# Mutating a minibinder against a Burkholderiales carrier domain-containing protein

Our target was a carrier domain-containing protein from Burkholderiales.

Target sequence: MSTTTFEAVADLLNTKFDVPRENIQLQAELQSLGLDSLMLMEFVFAVEDKFAVRIPEENLDPRQAHLTLADLCRAVDGCQAPGATLAAAA

Starting binder: SDDDERRRRRRRRLRRLRSKKYVAKLMRRLAREFRAVIEDPNASAEDARRILRRLKITYEILKAEGFLSPEFERILERWMAELMELLRRKEQ

Every structure and effect on binding here came from computation, not experiment.

## T58S

With T58S in place, the target was predicted to be engaged about as well as by the parent, our best design so far. In the binder's second helix, T58 had packed against target M41. Serine only grazed it and the pose shifted, so that contact appeared dispensable. We kept the parent.

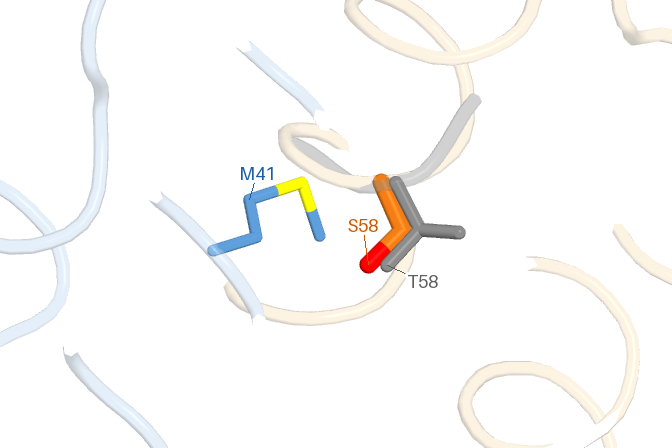
T58S near target M41, with the old binder overlaid on the new pose, the old side chain gray, the new one orange and target residues blue. Here and below, any dashes link polar atoms that lie close in one sampled model; some don't hold up in repeat predictions, and the text doesn't count them.

## R29W and R50Y

Under R29W and R50Y, the modelled interaction was disfavoured. Both binder arginines had formed salt bridges to target D49, and R29 also reached target E42 and F45. The aromatic design had no reliable pose. Lost charge pairing was a plausible cause, though we could not separate the mutations.

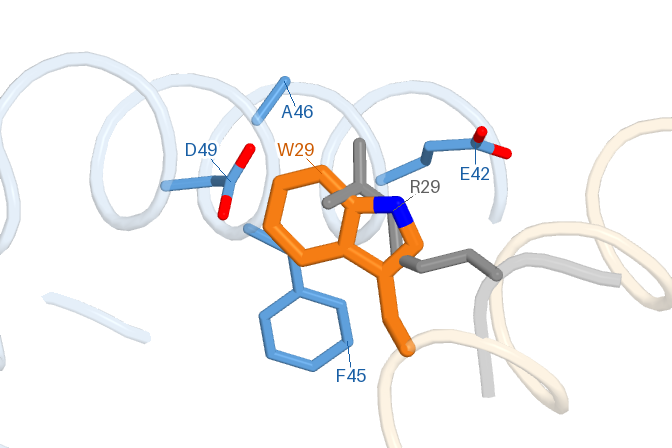
R29W with target E42, F45, A46 and D49.

## I61H

Think of I61H as a neutral mutation for predicted binding. Histidine lay against target M41 from the second helix, as isoleucine had, which perhaps explained the tolerance. The parent stayed.

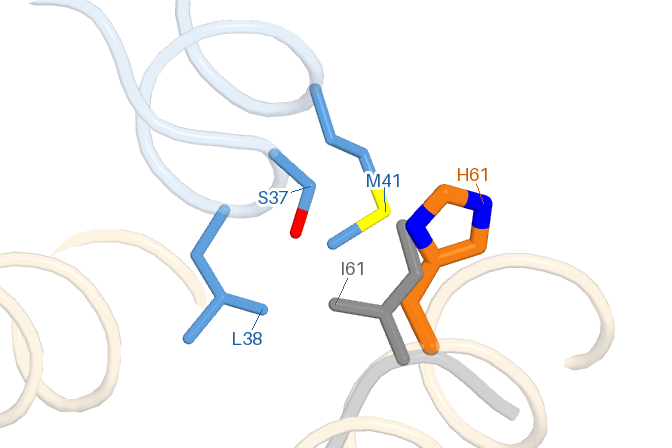
I61H with target S37, L38 and M41.

## Y22N and K25N

Under Y22N and K25N, computed affinity held steady. In the first helix, Y22 had rested on target F17 and M39; N22 touched L38 and M39 and hydrogen-bonded to D36. Binder N25 brushed target E42, where lysine had made no lasting contact, while binder R29 lost its bridge to E42. Gains and losses may have cancelled, and neither mutation was kept.

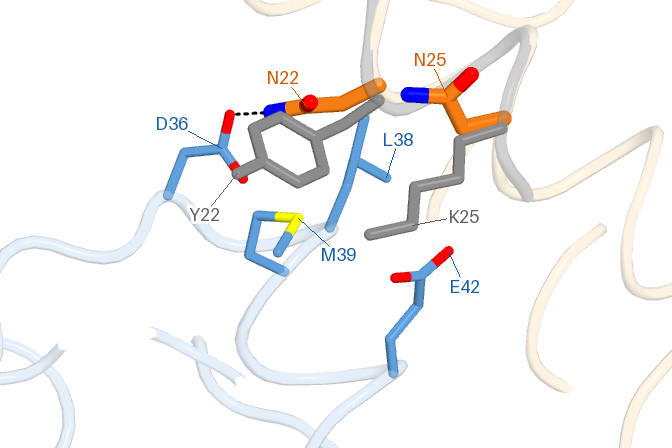
Y22N and K25N with target D36, L38, M39 and E42, the old binder overlaid on the new pose.

## L26K, R29Y and R54F

With L26K, R29Y and R54F, predicted affinity fell. Binder L26 had covered target M41 and F45, while binder R29 and R54 paired with the acids around F45. This design put charge on a greasy patch and removed it beside an acidic one. No dependable pose emerged, and no single mutation could be blamed.

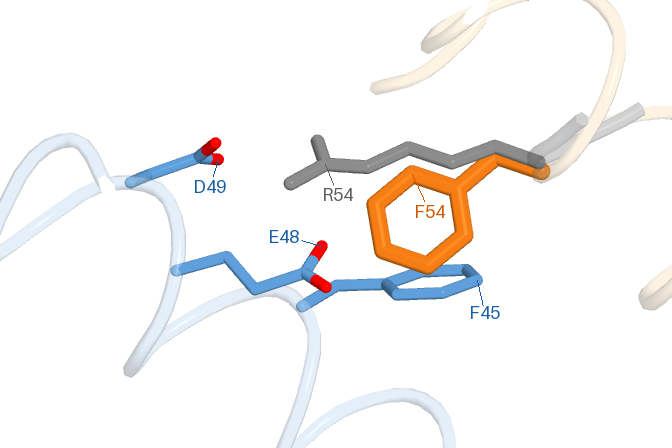
R54F with target F45, E48 and D49, the variant overlaid on the earlier design's pose.

## Y22V

Once Y22V was considered, binding was expected to increase greatly over the parent. Valine gave up tyrosine's contact with target F17 and nestled against L38, M39 and E42. The pose shifted: binder K25 now paired with target E42, and binder R29 traded E42 for E48. Replacing the ring apparently allowed a better seating, though the earlier asparagine design had brought no such gain. This became the parent.

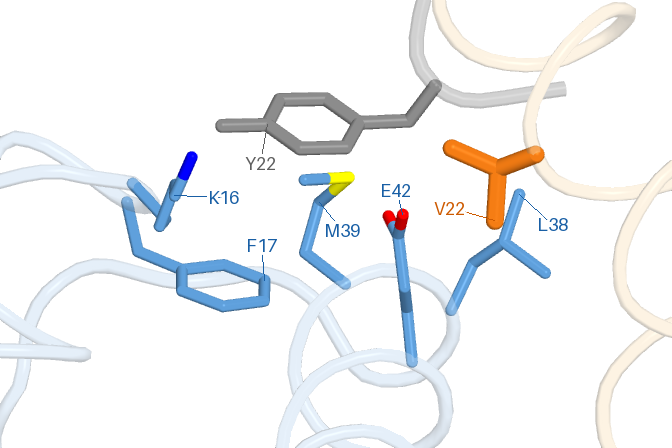
Y22V with target K16, F17, L38, M39 and E42.

## E33R

With E33R in place, the target was engaged less well in the prediction. That may surprise you, since binder E33 had sat unfavourably near target E48, and arginine bridged to both E48 and D49. But it also approached the target's positive R54, and binder R29 lost its bridge to E48. Perhaps the new arginine merely competed with an existing one.

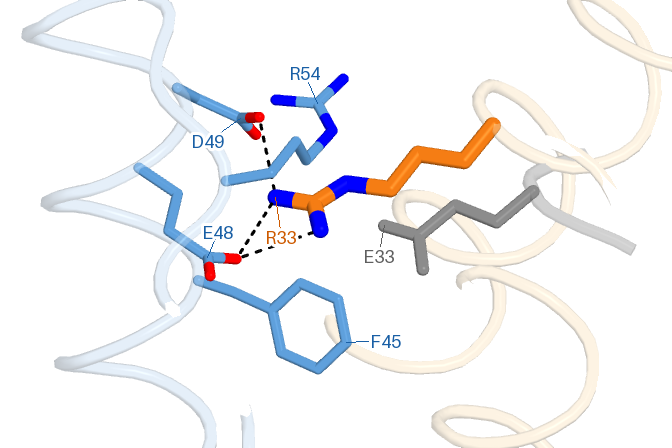
E33R with target F45, E48, D49 and R54.

## I57R

Under I57R, the computed interaction was strongly disfavoured. From the second helix, I57 had packed against target M41, L60 and D61. Arginine lost M41 and paired with target E57, while binder R53 lost its own bridge there. The new ion pair seemed a poor substitute for compact hydrophobic packing.

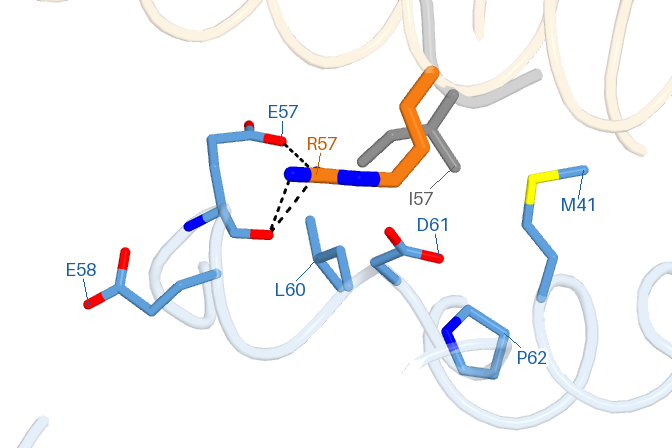
I57R with target M41, E57, E58, L60, D61 and P62.

## I61M

Think of I61M as a large downgrade to predicted binding. In this parent, I61 touched target S37, L38, M41, P62 and R63. Methionine retained the helical residues but lost P62 and R63, suggesting that reaching this loop mattered. Histidine, remember, had been tolerated in the earlier pose, where I61 lacked those loop contacts.

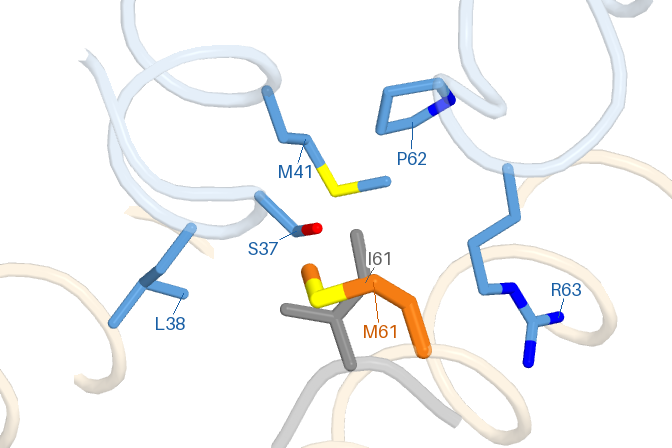
I61M with target S37, L38, M41, P62 and R63.

## V22A and R49E

Under V22A and R49E, modelled affinity went down sharply. Alanine kept target L38 but no longer reached M39 or E42, and the pose moved. Binder R49 had only skimmed target E57, and glutamate made no stable contact. Either thinner packing or the charge reversal could have been responsible.

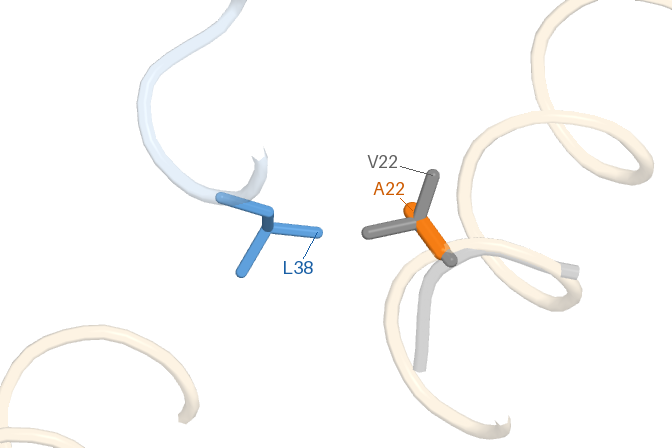
V22A with target L38, the old binder overlaid on the new pose.

## I57D

With I57D, predicted affinity fell steeply. Aspartate put a short, negative side chain where isoleucine had met target M41, L60 and the acidic D61. No trustworthy pose resulted, but lost packing and charge repulsion were reasonable suspects.

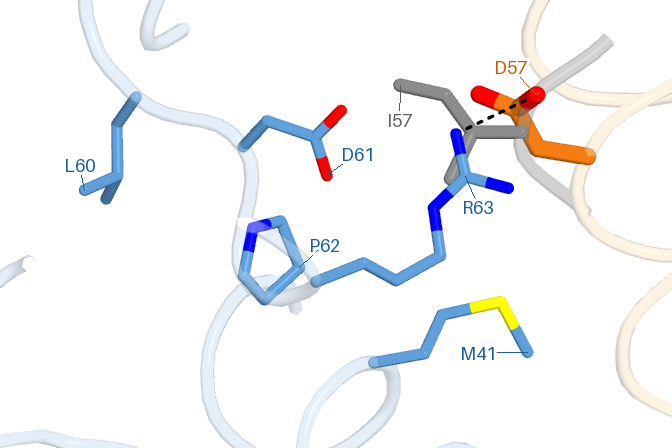
I57D with target M41, L60, D61, P62 and R63.

## I57Y

Once I57Y was considered, binding was expected to drop far below the parent's. Tyrosine touched target M41, E57, D61 and P62 and hydrogen-bonded to the L60 backbone, although binder R53 again lost target E57. Those new contacts did not explain the drop. Taken with arginine and aspartate, it suggested a site suited to isoleucine's compact, nonpolar shape.

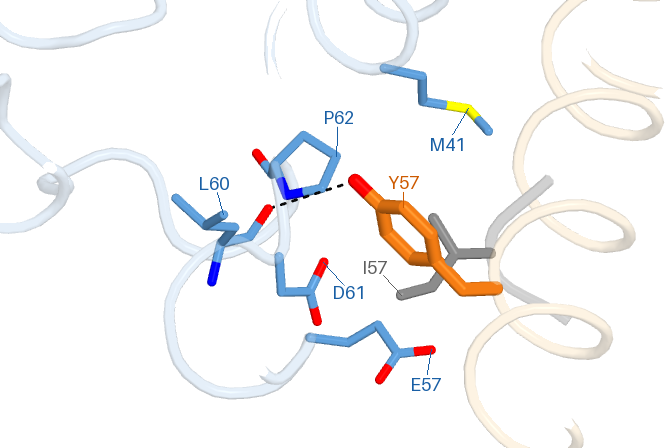
I57Y with target M41, E57, L60, D61 and P62.

## E60L

With E60L in place, modelled engagement was much worse than the parent's. Binder E60, in the second helix, had formed a salt bridge with target R63. Leucine hardly reached that arginine and could not complement its charge, which probably accounted for the loss.

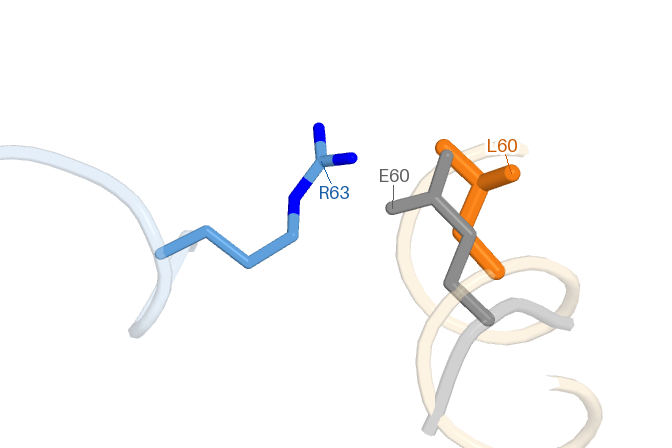
E60L with target R63.

## S19D, T58L and E65K

Under S19D, T58L and E65K, the predicted interaction was essentially unaffected. Binder K65 turned a repulsion with target D36 into a salt bridge, but binder D19 introduced a fresh repulsion with that same residue. Binder L58 packed on target M41, which threonine had barely reached. The effects may have offset each other, and we stayed with the Y22V parent.

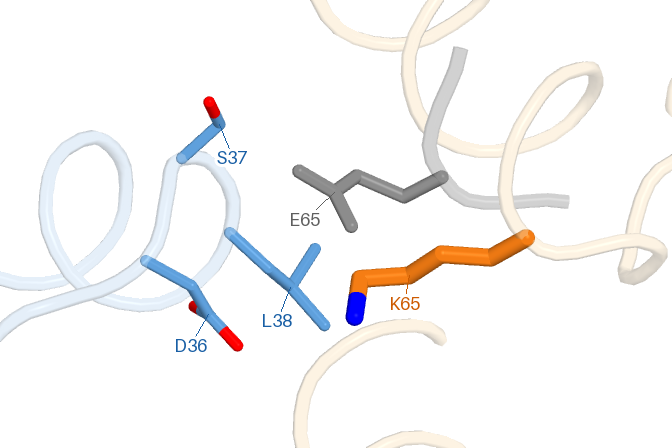
E65K with target D36, S37 and L38.

## E60Y

Think of E60Y as a major downgrade to computed binding. The bridge to target R63 vanished, and tyrosine found no steady partner. The pose also shifted, separating binder K25 from target E42 and binder R29 from target E48. Like leucine, tyrosine pointed to the value of an acid here.

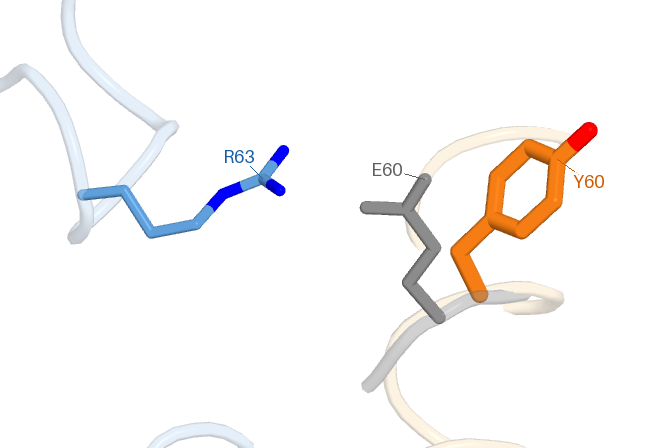
E60Y with target R63.

## V23A and K25R

Under V23A and K25R, predicted affinity went up. In the first helix, R25 preserved lysine's bridge to target E42, while A23 gave up valine's contact with target L38. Binder L62 and E65 now packed on L38, though binder I57 lost target M41. Repacking or arginine's broader charged group might have helped. Both mutations went into the new parent.

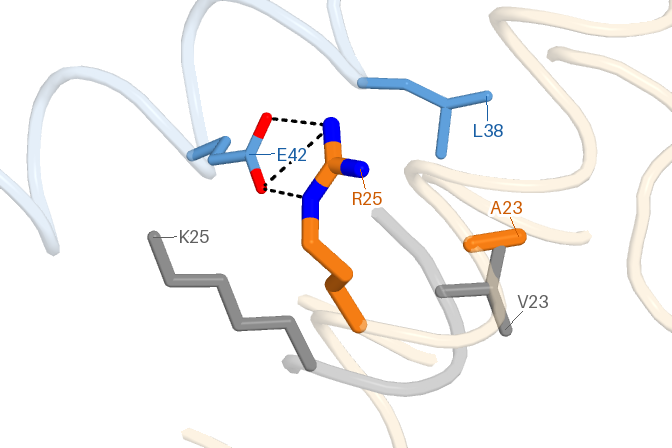
K25R and V23A with target L38 and E42.

## S19G, R25K and L62N

With S19G, R25K and L62N, computed affinity fell a long way. Glycine removed binder S19's hydrogen bond to target D36, and asparagine lost binder L62's packing on target L38, as did neighbouring I61. Binder K25 still paired with target E42. Uncovering L38 may have hurt, but the mutations were not tested separately.

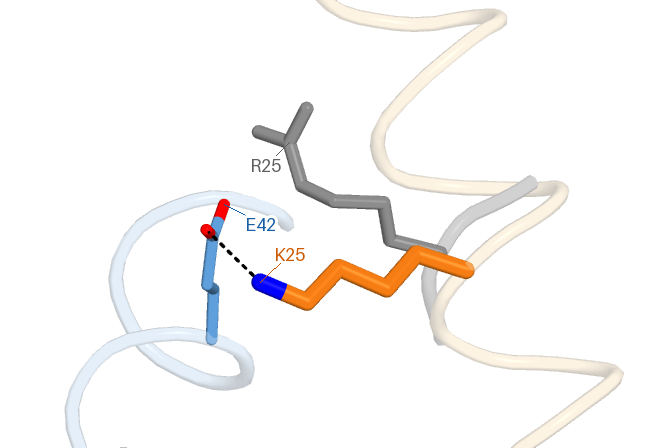
R25K with target E42.

## V22R, L30V and E46R

Once V22R, L30V and E46R were considered, binding was expected to increase over the parent. Binder R22 preserved valine's packing on target L38, M39 and E42 and added a salt bridge to E42. Binder V30 and R46 just brushed target F45 and P56, respectively, where their predecessors had no steady contact. Binder R50 also gained a bridge to target E48. Better charge matching plausibly helped, though the credit belonged to the set, which we kept.

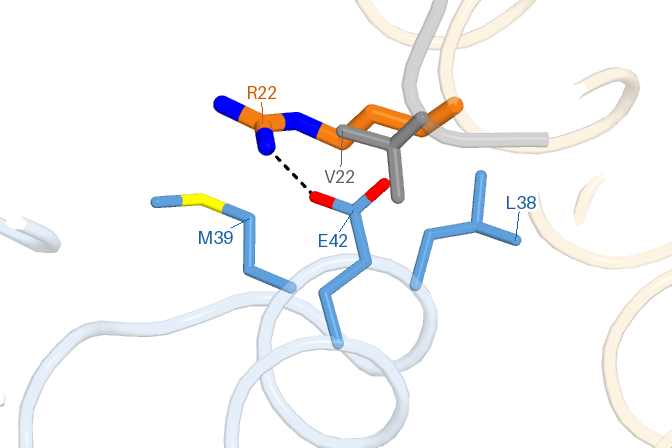
V22R with target L38, M39 and E42.

## What the predictions favoured

That design was the best overall, with a confidently modelled interface and far better predicted binding than the start. It carried Y22R (by way of valine), V23A, K25R, L30V and E46R.

Final binder: SDDDERRRRRRRRLRRLRSKKRAARLMRRVAREFRAVIEDPNASARDARRILRRLKITYEILKAEGFLSPEFERILERWMAELMELLRRKEQ

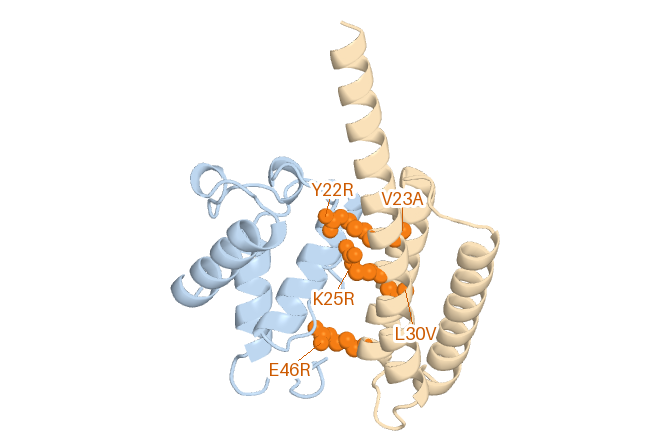
The final complex, with the target pale blue, the binder pale orange and side chains that differ from the start as orange spheres.

So what did this target want? The predictions favoured nonpolar cover for its L38, M41, F45 and L60, supplied by binder L26, I57, I61 and F67. At binder position 22, they favoured packing against target L38, M39 and E42, by valine or, alongside other mutations, arginine.

Around that core, they favoured matched charges: binder arginines at 22 and 25 for target E42, at 29, 50 and 54 for target E48 and nearby D49, and at 53 for target D61. Binder position 60 was best left acidic, facing target R63.

They argued against charge or an aromatic ring at binder 57, methionine at 61, an extra arginine at 33, and combinations that swapped the central arginines for aromatics. A new salt bridge alone was no guarantee of better predicted binding.